# A nanobody against a Paenibacillus ASCH domain-containing protein

The target was an ASCH domain-containing protein from Paenibacillus: MKIGDKVYLKAVGNMARGRKELLIKESEITKIGRKYFEVGGGSKPIKFFIENLKQENGGYAANWELYNSKQEIFDEEEFKQLLRDIRSKFNTYGVVNLTLEQLKRISEIINE

The starting nanobody, numbered sequentially along the chain: EVQLVESGGGLVQAGGSLRLSCVASGILSPRQTTAWYRQPPGNERDWVATIKRSRTVAADSVKGRFTVSRDNAKNTLYLQMNSLEPEDTATYYCWDNNRKIWGQGTLVTVSS

Modelled complex:
């Protein structure tokens, strides 16, 4: 990690609430301290803890998550969508919406 | 009830290298924040390195010498330690920041 490294910020929490589409900002690392690093410049840089890579937001919940690429963001969103879709197959009241063969294949993959 | 098990510790001469492993009994998600900490004899536990997605960070004292990595297929976190110094002598712990669990530790002793 060095000053000038390109990073991508995805809006989360209150910053993301009510949006239909992902809010993504391209930015760069502008300062590296002992406990924190900063992203972006100007009067309001965004601070992150070095130790856990989470936004430091004055005690409030994070508004931004940090990524190394747009592809990482898109992969995470795909993972979430696939998980929701798969979970829905098990949420049918009284009936699981999967065949025995499908369950066998799932079991094999999960236990590899 | 995920458990973390560290291994790969031992006695090594100064200037040598070791690779530590941390195997999880459950899935380590790439999106989870996982880390290495170390506790020198008679001292408190210190942060060593963290990985979240593709981003890694390390403490200044080990930067350039230690590299954290993750093999998602094996549910294993690694710490590659190069150019070891006697001050690196400690019990090394794996930490899952999302589940708030520690491993039992693996002892590294660096002789001069």
């Amino acid at each position: 990690m060095k000053i000038g490294d390109k990073v991508y910020l995805k809006a989360v929490g209150n910053m993301a609430r009510g949006r239909k589409e992902l809010l993504i900002k391209e930015s760069e690392i502008t300062k590296i301290g002992r406990k924190y690093f900063e992203v972006g410049g100007g009067s309001k840089p965004i601070k992150f803890f070095i130790e856990n890579l989470k936004q430091e937001n004055g005690g409030y919940a994070a508004n931004w998550e940090l990524y190394n690429s747009k592809q990482e963001i898109f992969d995470e969103e795909e993972f979430k969508q696939l998980l929701r879709d798969i979970r829905s197959k098990f949420n049918t009241y009284g009936v699981v919406n999967l065949t025995l063969e499908q369950l066998k294949r799932i079991s094999e993959i999960i236990n590899e | 009830e995920v458990q973390l098990v560290e291994s790969g510790g031992g006695l090594v001469q100064a200037g040598g290298s070791l690779r530590l492993s941390c195997v999880a009994s459950g899935i380590l998600s790439p999106r989870q924040t996982t880390a290495w900490y170390r506790q020198p004899p008679g001292n408190e536990r210190d942060w060593v390195a963290t990985i979240k997605r593709s981003r890694t960070v390390a403490a200044d004292s080990v930067k350039g010498r230690f590299t954290v990595s993750r093999d998602n297929a094996k549910n294993t976190l690694y710490l590659q330690m190069n150019s070891l110094e006697p001050e690196d002598t400690a019990t090394y712990y794996c930490w899952d920041n999302n589940r708030k669990i520690w491993g039992q530790g693996t002892l590294v002793t660096v002789s001069s």

All structures and binding effects described here were predicted by computation, and none was measured.

## CDR2 and the surface around Asn68

The first variant was R31I/S54H. In the nanobody, Arg31 of CDR1 lay against the target's Glu76 and Phe79, while Ser54 of CDR2 hydrogen-bonded to Asn68 and Glu72. The variant ranked about level with the starting design, which remained the incumbent. Ile31 found no steady partner and His54 kept only Glu72, so the contacts do not explain why the losses cost so little.

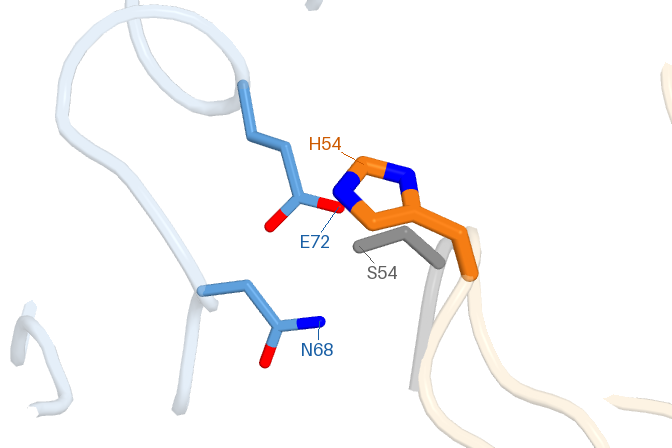
S54H beside the target's Asn68 and Glu72, with the old side chain gray, the new one orange and target residues blue. Throughout, dashed lines are the polar contacts of just the one model drawn; the description keeps to bonds found in a majority of the models.

R53Y/R55Y/V57E changed much of CDR2. Arg53 had formed salt bridges with the target's Glu65 and Glu76, Arg55 had touched Leu53, Leu66 and Asn68, and Val57 had rested on Met1, Ile50 and Leu53. This variant was expected to be a far weaker binder. It could not be placed reliably on the target, so any explanation is tentative, but a carboxylate at 57 would suit those greasy neighbors poorly.

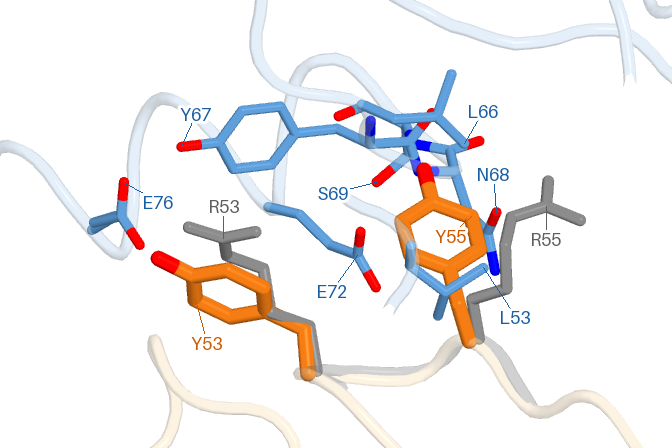
R53Y and R55Y laid onto the earlier design's pose, near target residues including Leu53, Leu66, Tyr67 and Glu76.

R55M alone replaced that same Arg55, which also hydrogen-bonded to the target's Asn68. The substitution was predicted to boost binding and was carried forward. Methionine gave up the hydrogen bond, kept the packing and reached the target's Met1. A flexible, uncharged chain probably suited this largely hydrophobic site better than a guanidinium group, which is costly to strip of water.

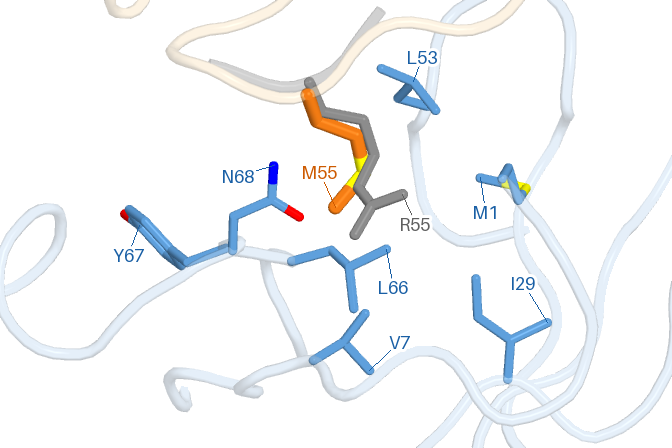
R55M among target residues including Met1, Leu53, Leu66 and Asn68.

## The Ile50 patch and Tyr67

Next came R31G/K52S/V57T, at residues that touched the target's Glu76 and Phe79 (Arg31), Leu53 (Lys52) and the Met1, Ile50 and Leu53 patch (Val57). It ranked higher and became the incumbent. Ser52 still touched Leu53. Thr57, nearly valine's shape, preserved the packing and added a hydrogen bond to the Ile50 backbone. Gly31 bonded to Glu76 through its own backbone, the nanobody's Pro30 settled against Glu76 and Phe79, and its framework Trp47 bonded to the Glu51 backbone. Closer seating may explain the gain, though no single substitution can be credited.

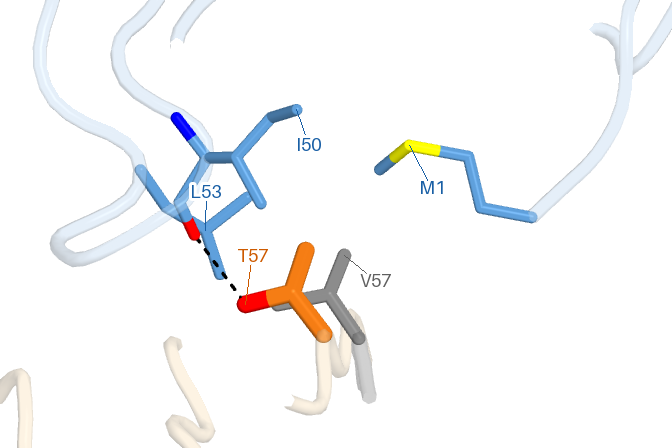
V57T against the target's Met1, Ile50 and Leu53.

P30Y/M55I/T57I altered Pro30 on the target's helix, Met55 beside Leu53 and Leu66, and Thr57 at Ile50. Together they were predicted to diminish binding sharply. Tyr30 extended to Asp75 and both isoleucines packed against the target, but the hydrogen bonds from positions 31 and 57 disappeared. The added packing apparently could not replace those polar anchors.

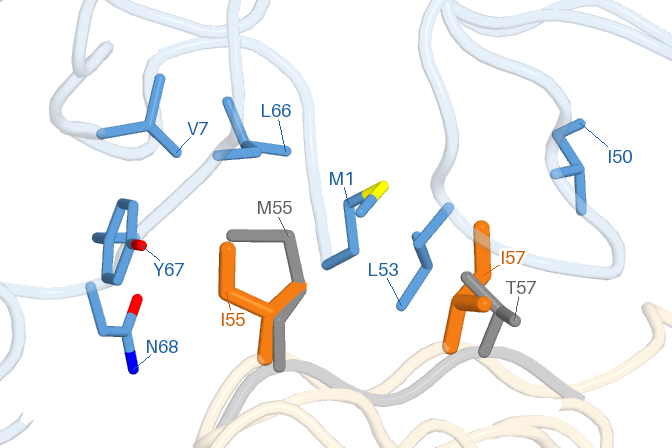
M55I and T57I near target residues including Met1, Ile50, Leu53 and Leu66.

S52K/R53G restored Lys52 where serine had touched the target's Leu53, and removed the arginine that bridged Glu65 and Glu76 and bonded to Tyr67. The pair was predicted to bind more tightly and was kept. Gly53 only grazed Glu72, but Lys52 now lay on Tyr67 and bonded to the Leu66 backbone. In CDR1, Ile27 and Ser29 reached Phe79, and Ser29 bonded to Glu76. Removing the arginine plausibly freed space for the lysine, an arrangement seemingly worth more than the salt bridges.

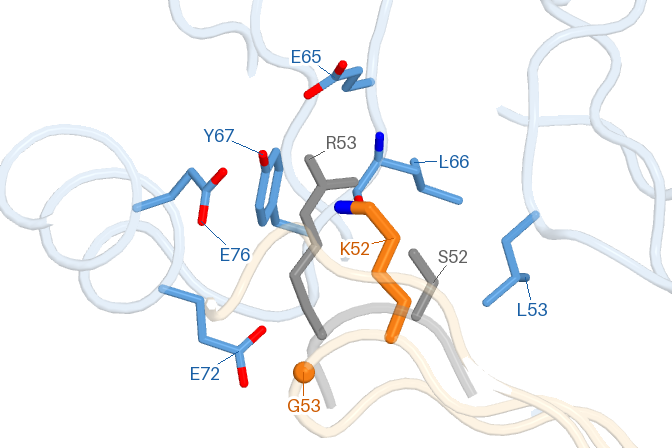
R53G and S52K near target residues including Glu65, Leu66, Tyr67 and Glu76.

## CDR1 against the Glu76 helix

G31R put arginine back where the glycine backbone bonded to the target's Glu76. It ranked lower than the incumbent. Arg31 merely leaned on Glu76, and the backbone bond vanished, along with the nanobody's Ser29 and Trp47 hydrogen bonds and its Ile27 contact with Phe79. Glycine's small size or backbone freedom probably let this loop sit close to the helix.

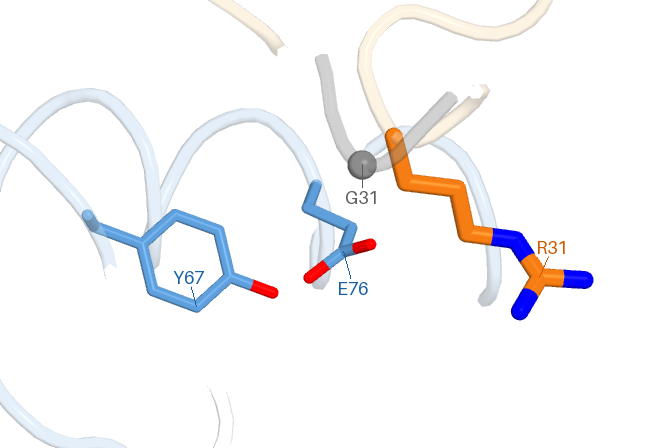
G31R beside the target's Tyr67 and Glu76.

P30F/G31R combined that substitution with one at Pro30, which by then only brushed the target's Asp75 and Glu76. Again the variant was expected to be a weaker binder. Phe30 scarcely reached Asp75, and Ile27 and Ser29 lost the same contacts, so the ring evidently offered little compensation.

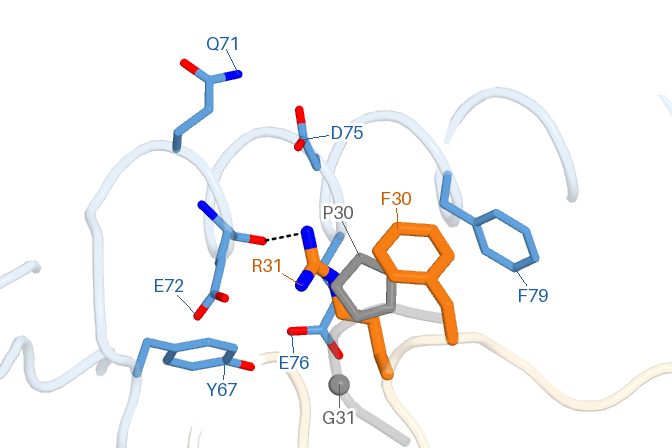
G31R and P30F along the target helix bearing Glu72, Asp75, Glu76 and Phe79.

In G31R/T57V, the residues replaced were those bonded to the target's Glu76 and Ile50 backbone, respectively. Binding was predicted to diminish, even though Arg31 now formed a salt bridge with Glu76. Val57 packed but had no hydroxyl to offer Ile50, and the nanobody's Lys52 lost its bond to Leu66. Since G31R alone also ranked lower, valine's share is uncertain.

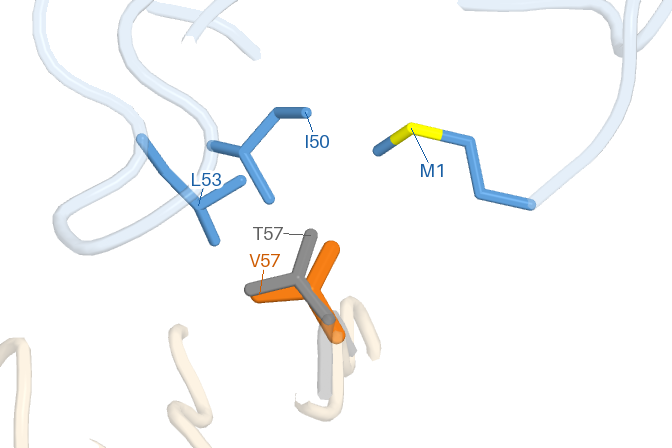
T57V against the target's Met1, Ile50 and Leu53.

G31I/G53S/S54T changed Gly31 at the target's Glu76, Gly53 near Glu72, and Ser54, which held Asn68 and Glu72 through both side chain and backbone. It was predicted to bind more weakly. Ser53 gained a hydrogen bond to Glu72 and Thr54 kept most of serine's bonding, but Ile31 only packed on Glu76 and the Ser29 bond was lost. Crowding at 31 may again have contributed.

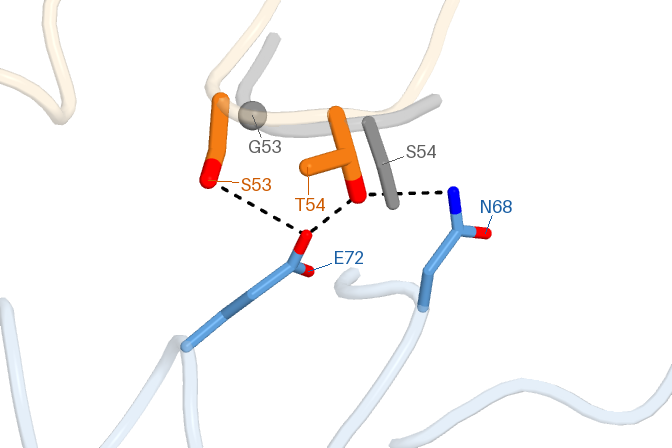
S54T and G53S facing the target's Asn68 and Glu72.

## CDR3 and the surface near Glu72

I27L/N97I involved Ile27, on the target's Phe79, and CDR3's Asn97, at the fringe of Asn52 and Lys54. Predicted binding was essentially unchanged, and the incumbent stayed. Leu27 kept the Phe79 contact, Ile97 packed on Asn52, and the nanobody's Lys100 no longer sat near the like-charged Lys54. These peripheral adjustments seemed to matter little.

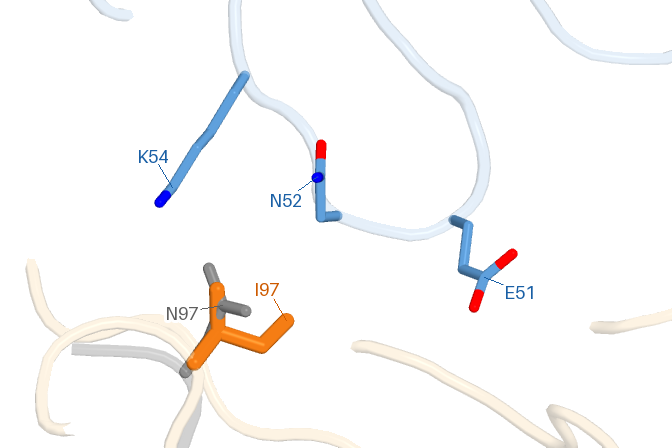
N97I near the target's Glu51, Asn52 and Lys54.

G53F placed a ring where glycine had hardly met the target's Glu72. It ranked about equal and was not adopted. Phe53 packed on Tyr67, Glu72 and Glu76, while Ser29 and Gly31 lost their bonds to Glu76. The gains and losses may simply have canceled.

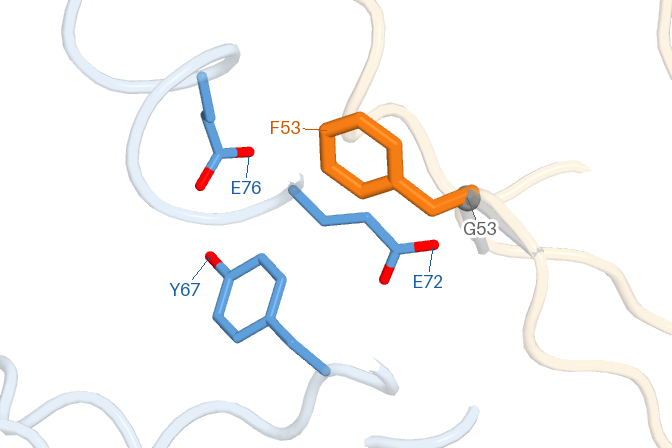
G53F against the target's Tyr67, Glu72 and Glu76.

G31H/S54N/N97Y replaced Gly31 at the target's Glu76, Ser54 at Asn68 and Glu72, and the loosely engaged Asn97. This combination ranked lower. His31 bonded to the Glu72 backbone, but the Gly31 and Ser29 bonds to Glu76 were gone. Asn54 retained only its backbone bonds, and Tyr97 stayed marginal. Poorer hydrogen bonding in both CDR1 and CDR2 was a plausible cause.

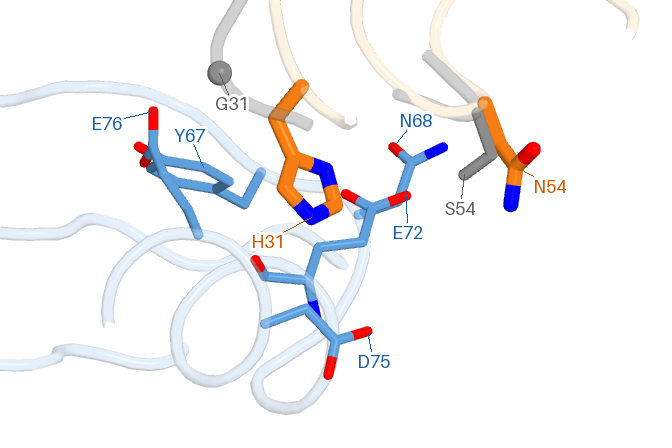
S54N and G31H near target residues including Asn68, Glu72 and Glu76.

## CDR2 from Met1 to Glu65

G31N/M55W/T57Y enlarged Gly31 at the target's Glu76, Met55 in its hydrophobic site, and Thr57 at Met1 and Ile50. The result was expected to be a much weaker binder. Asn31 kept the backbone bond to Glu76, and Trp55 reached further, to the target's Val7, Ile29 and Phe37. However, Tyr57 did not bond to Ile50, Trp47 lost its bond to Glu51, and the Ser54 backbone let go of Asn68. The large rings may have wedged the surfaces out of register.

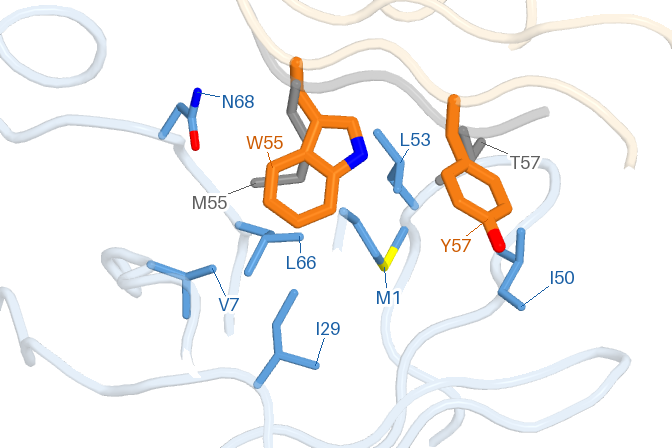
M55W and T57Y among target residues including Met1, Val7, Ile29, Ile50 and Leu53.

G31I/G53R gave side chains to the glycines beside the target's Glu76 and Glu72. It was predicted to bind more weakly. Arg53 recovered its salt bridges to Glu65 and Glu76 and bonded to Leu66 and Tyr67, yet Ile31 lacked the backbone bond, and Ile27 and Ser29 left the helix. Charge pairing apparently did not make up for a displaced CDR1.

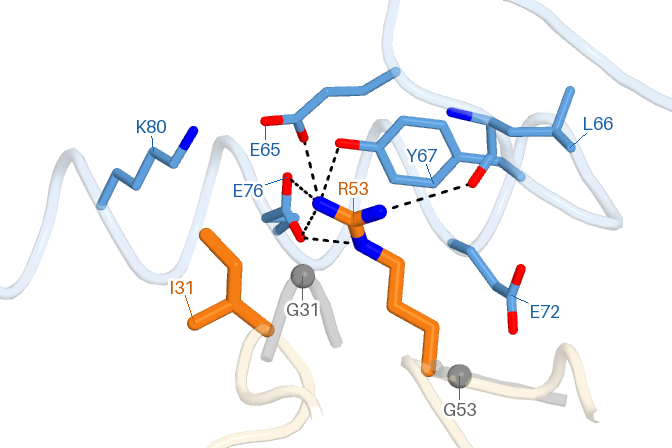
G53R and G31I near target residues including Glu65, Leu66, Tyr67 and Glu76.

K52R/T57Y exchanged the residues bonded to the target's Leu66 and Ile50 backbones. It ranked far lower. Arg52 kept the Leu66 bond and added a Glu65 salt bridge and a Tyr67 hydrogen bond. Tyr57 reached the target's Ile32, but the Ile50 bond and Trp47's bond to Glu51 were again lost. That made tyrosine the likelier cause, although it was never tested alone.

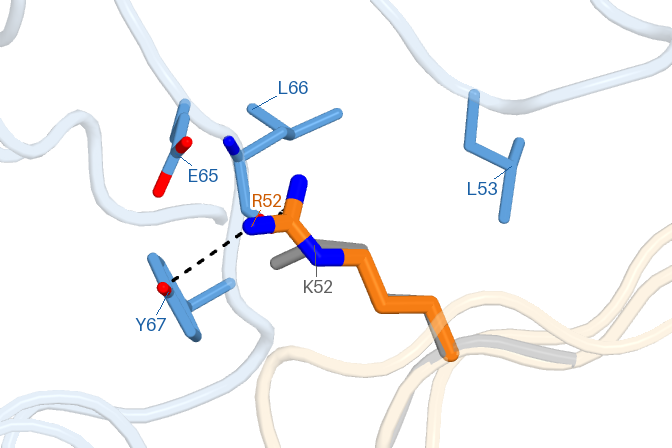
K52R beside the target's Leu53, Glu65, Leu66 and Tyr67.

S29L/T57I/K100N changed Ser29 at the target's Glu76 and Phe79, Thr57 at Met1 and Ile50, and Lys100 near Lys54. A large drop in binding was predicted. Asn100 removed the like-charge pairing, but Leu29 and Ile57 could only pack where hydroxyls had also bonded. The framework's Tyr37 and Trp47 loosened their hold on Glu51 too, suggesting a shift across the interface.

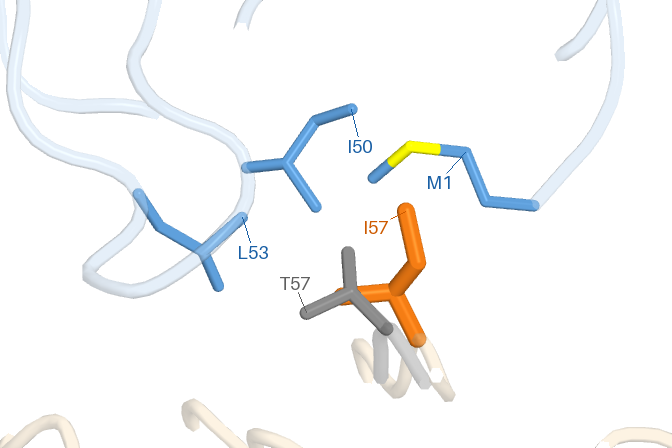
T57I against the target's Met1, Ile50 and Leu53.

## The interface as a whole

The best design was the incumbent established by S52K/R53G: EVQLVESGGGLVQAGGSLRLSCVASGILSPGQTTAWYRQPPGNERDWVATIKGSMTTAADSVKGRFTVSRDNAKNTLYLQMNSLEPEDTATYYCWDNNRKIWGQGTLVTVSS

With Lys52 restored, it differed from the start by R31G/R53G/R55M/V57T. It ranked far higher than the starting nanobody, and its interface was predicted with confidence.

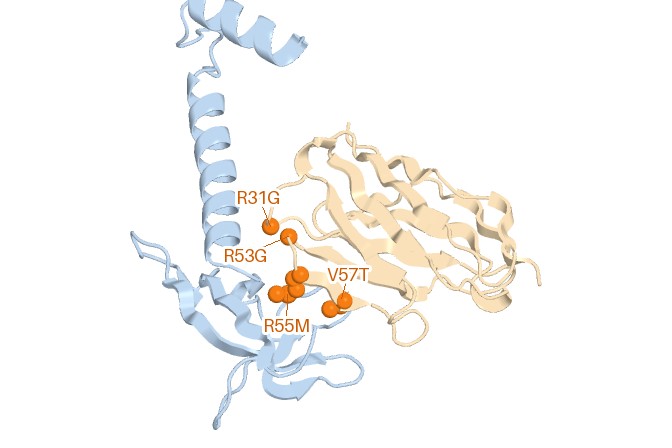
The final complex, with the target pale blue, the nanobody pale orange and side chains that differ from the start as orange spheres.

The predictions favored a close fit held by hydrogen bonds, many to the target's backbone. In CDR2, they favored flexible, nonpolar Met55 against the target's Met1, Leu53 and Leu66, small, hydroxyl-bearing Thr57 at Ile50, Lys52 reaching Leu66, and Ser54 at Asn68 and Glu72. Position 53 accepted glycine or phenylalanine. In CDR1, they favored Gly31 and Ser29 at Glu76, with isoleucine or leucine at 27 on Phe79. The nanobody's Tyr37, Trp47 and Thr50 held the target's Glu51 and were never varied, while CDR3 stayed peripheral.

The models argued against giving Gly31 a side chain, and against isoleucine or tyrosine at 57, which always accompanied large predicted losses, though only in combinations. They also gave no reason to add arginines merely because the target offers glutamates, since new salt bridges repeatedly failed to offset the contacts lost with them.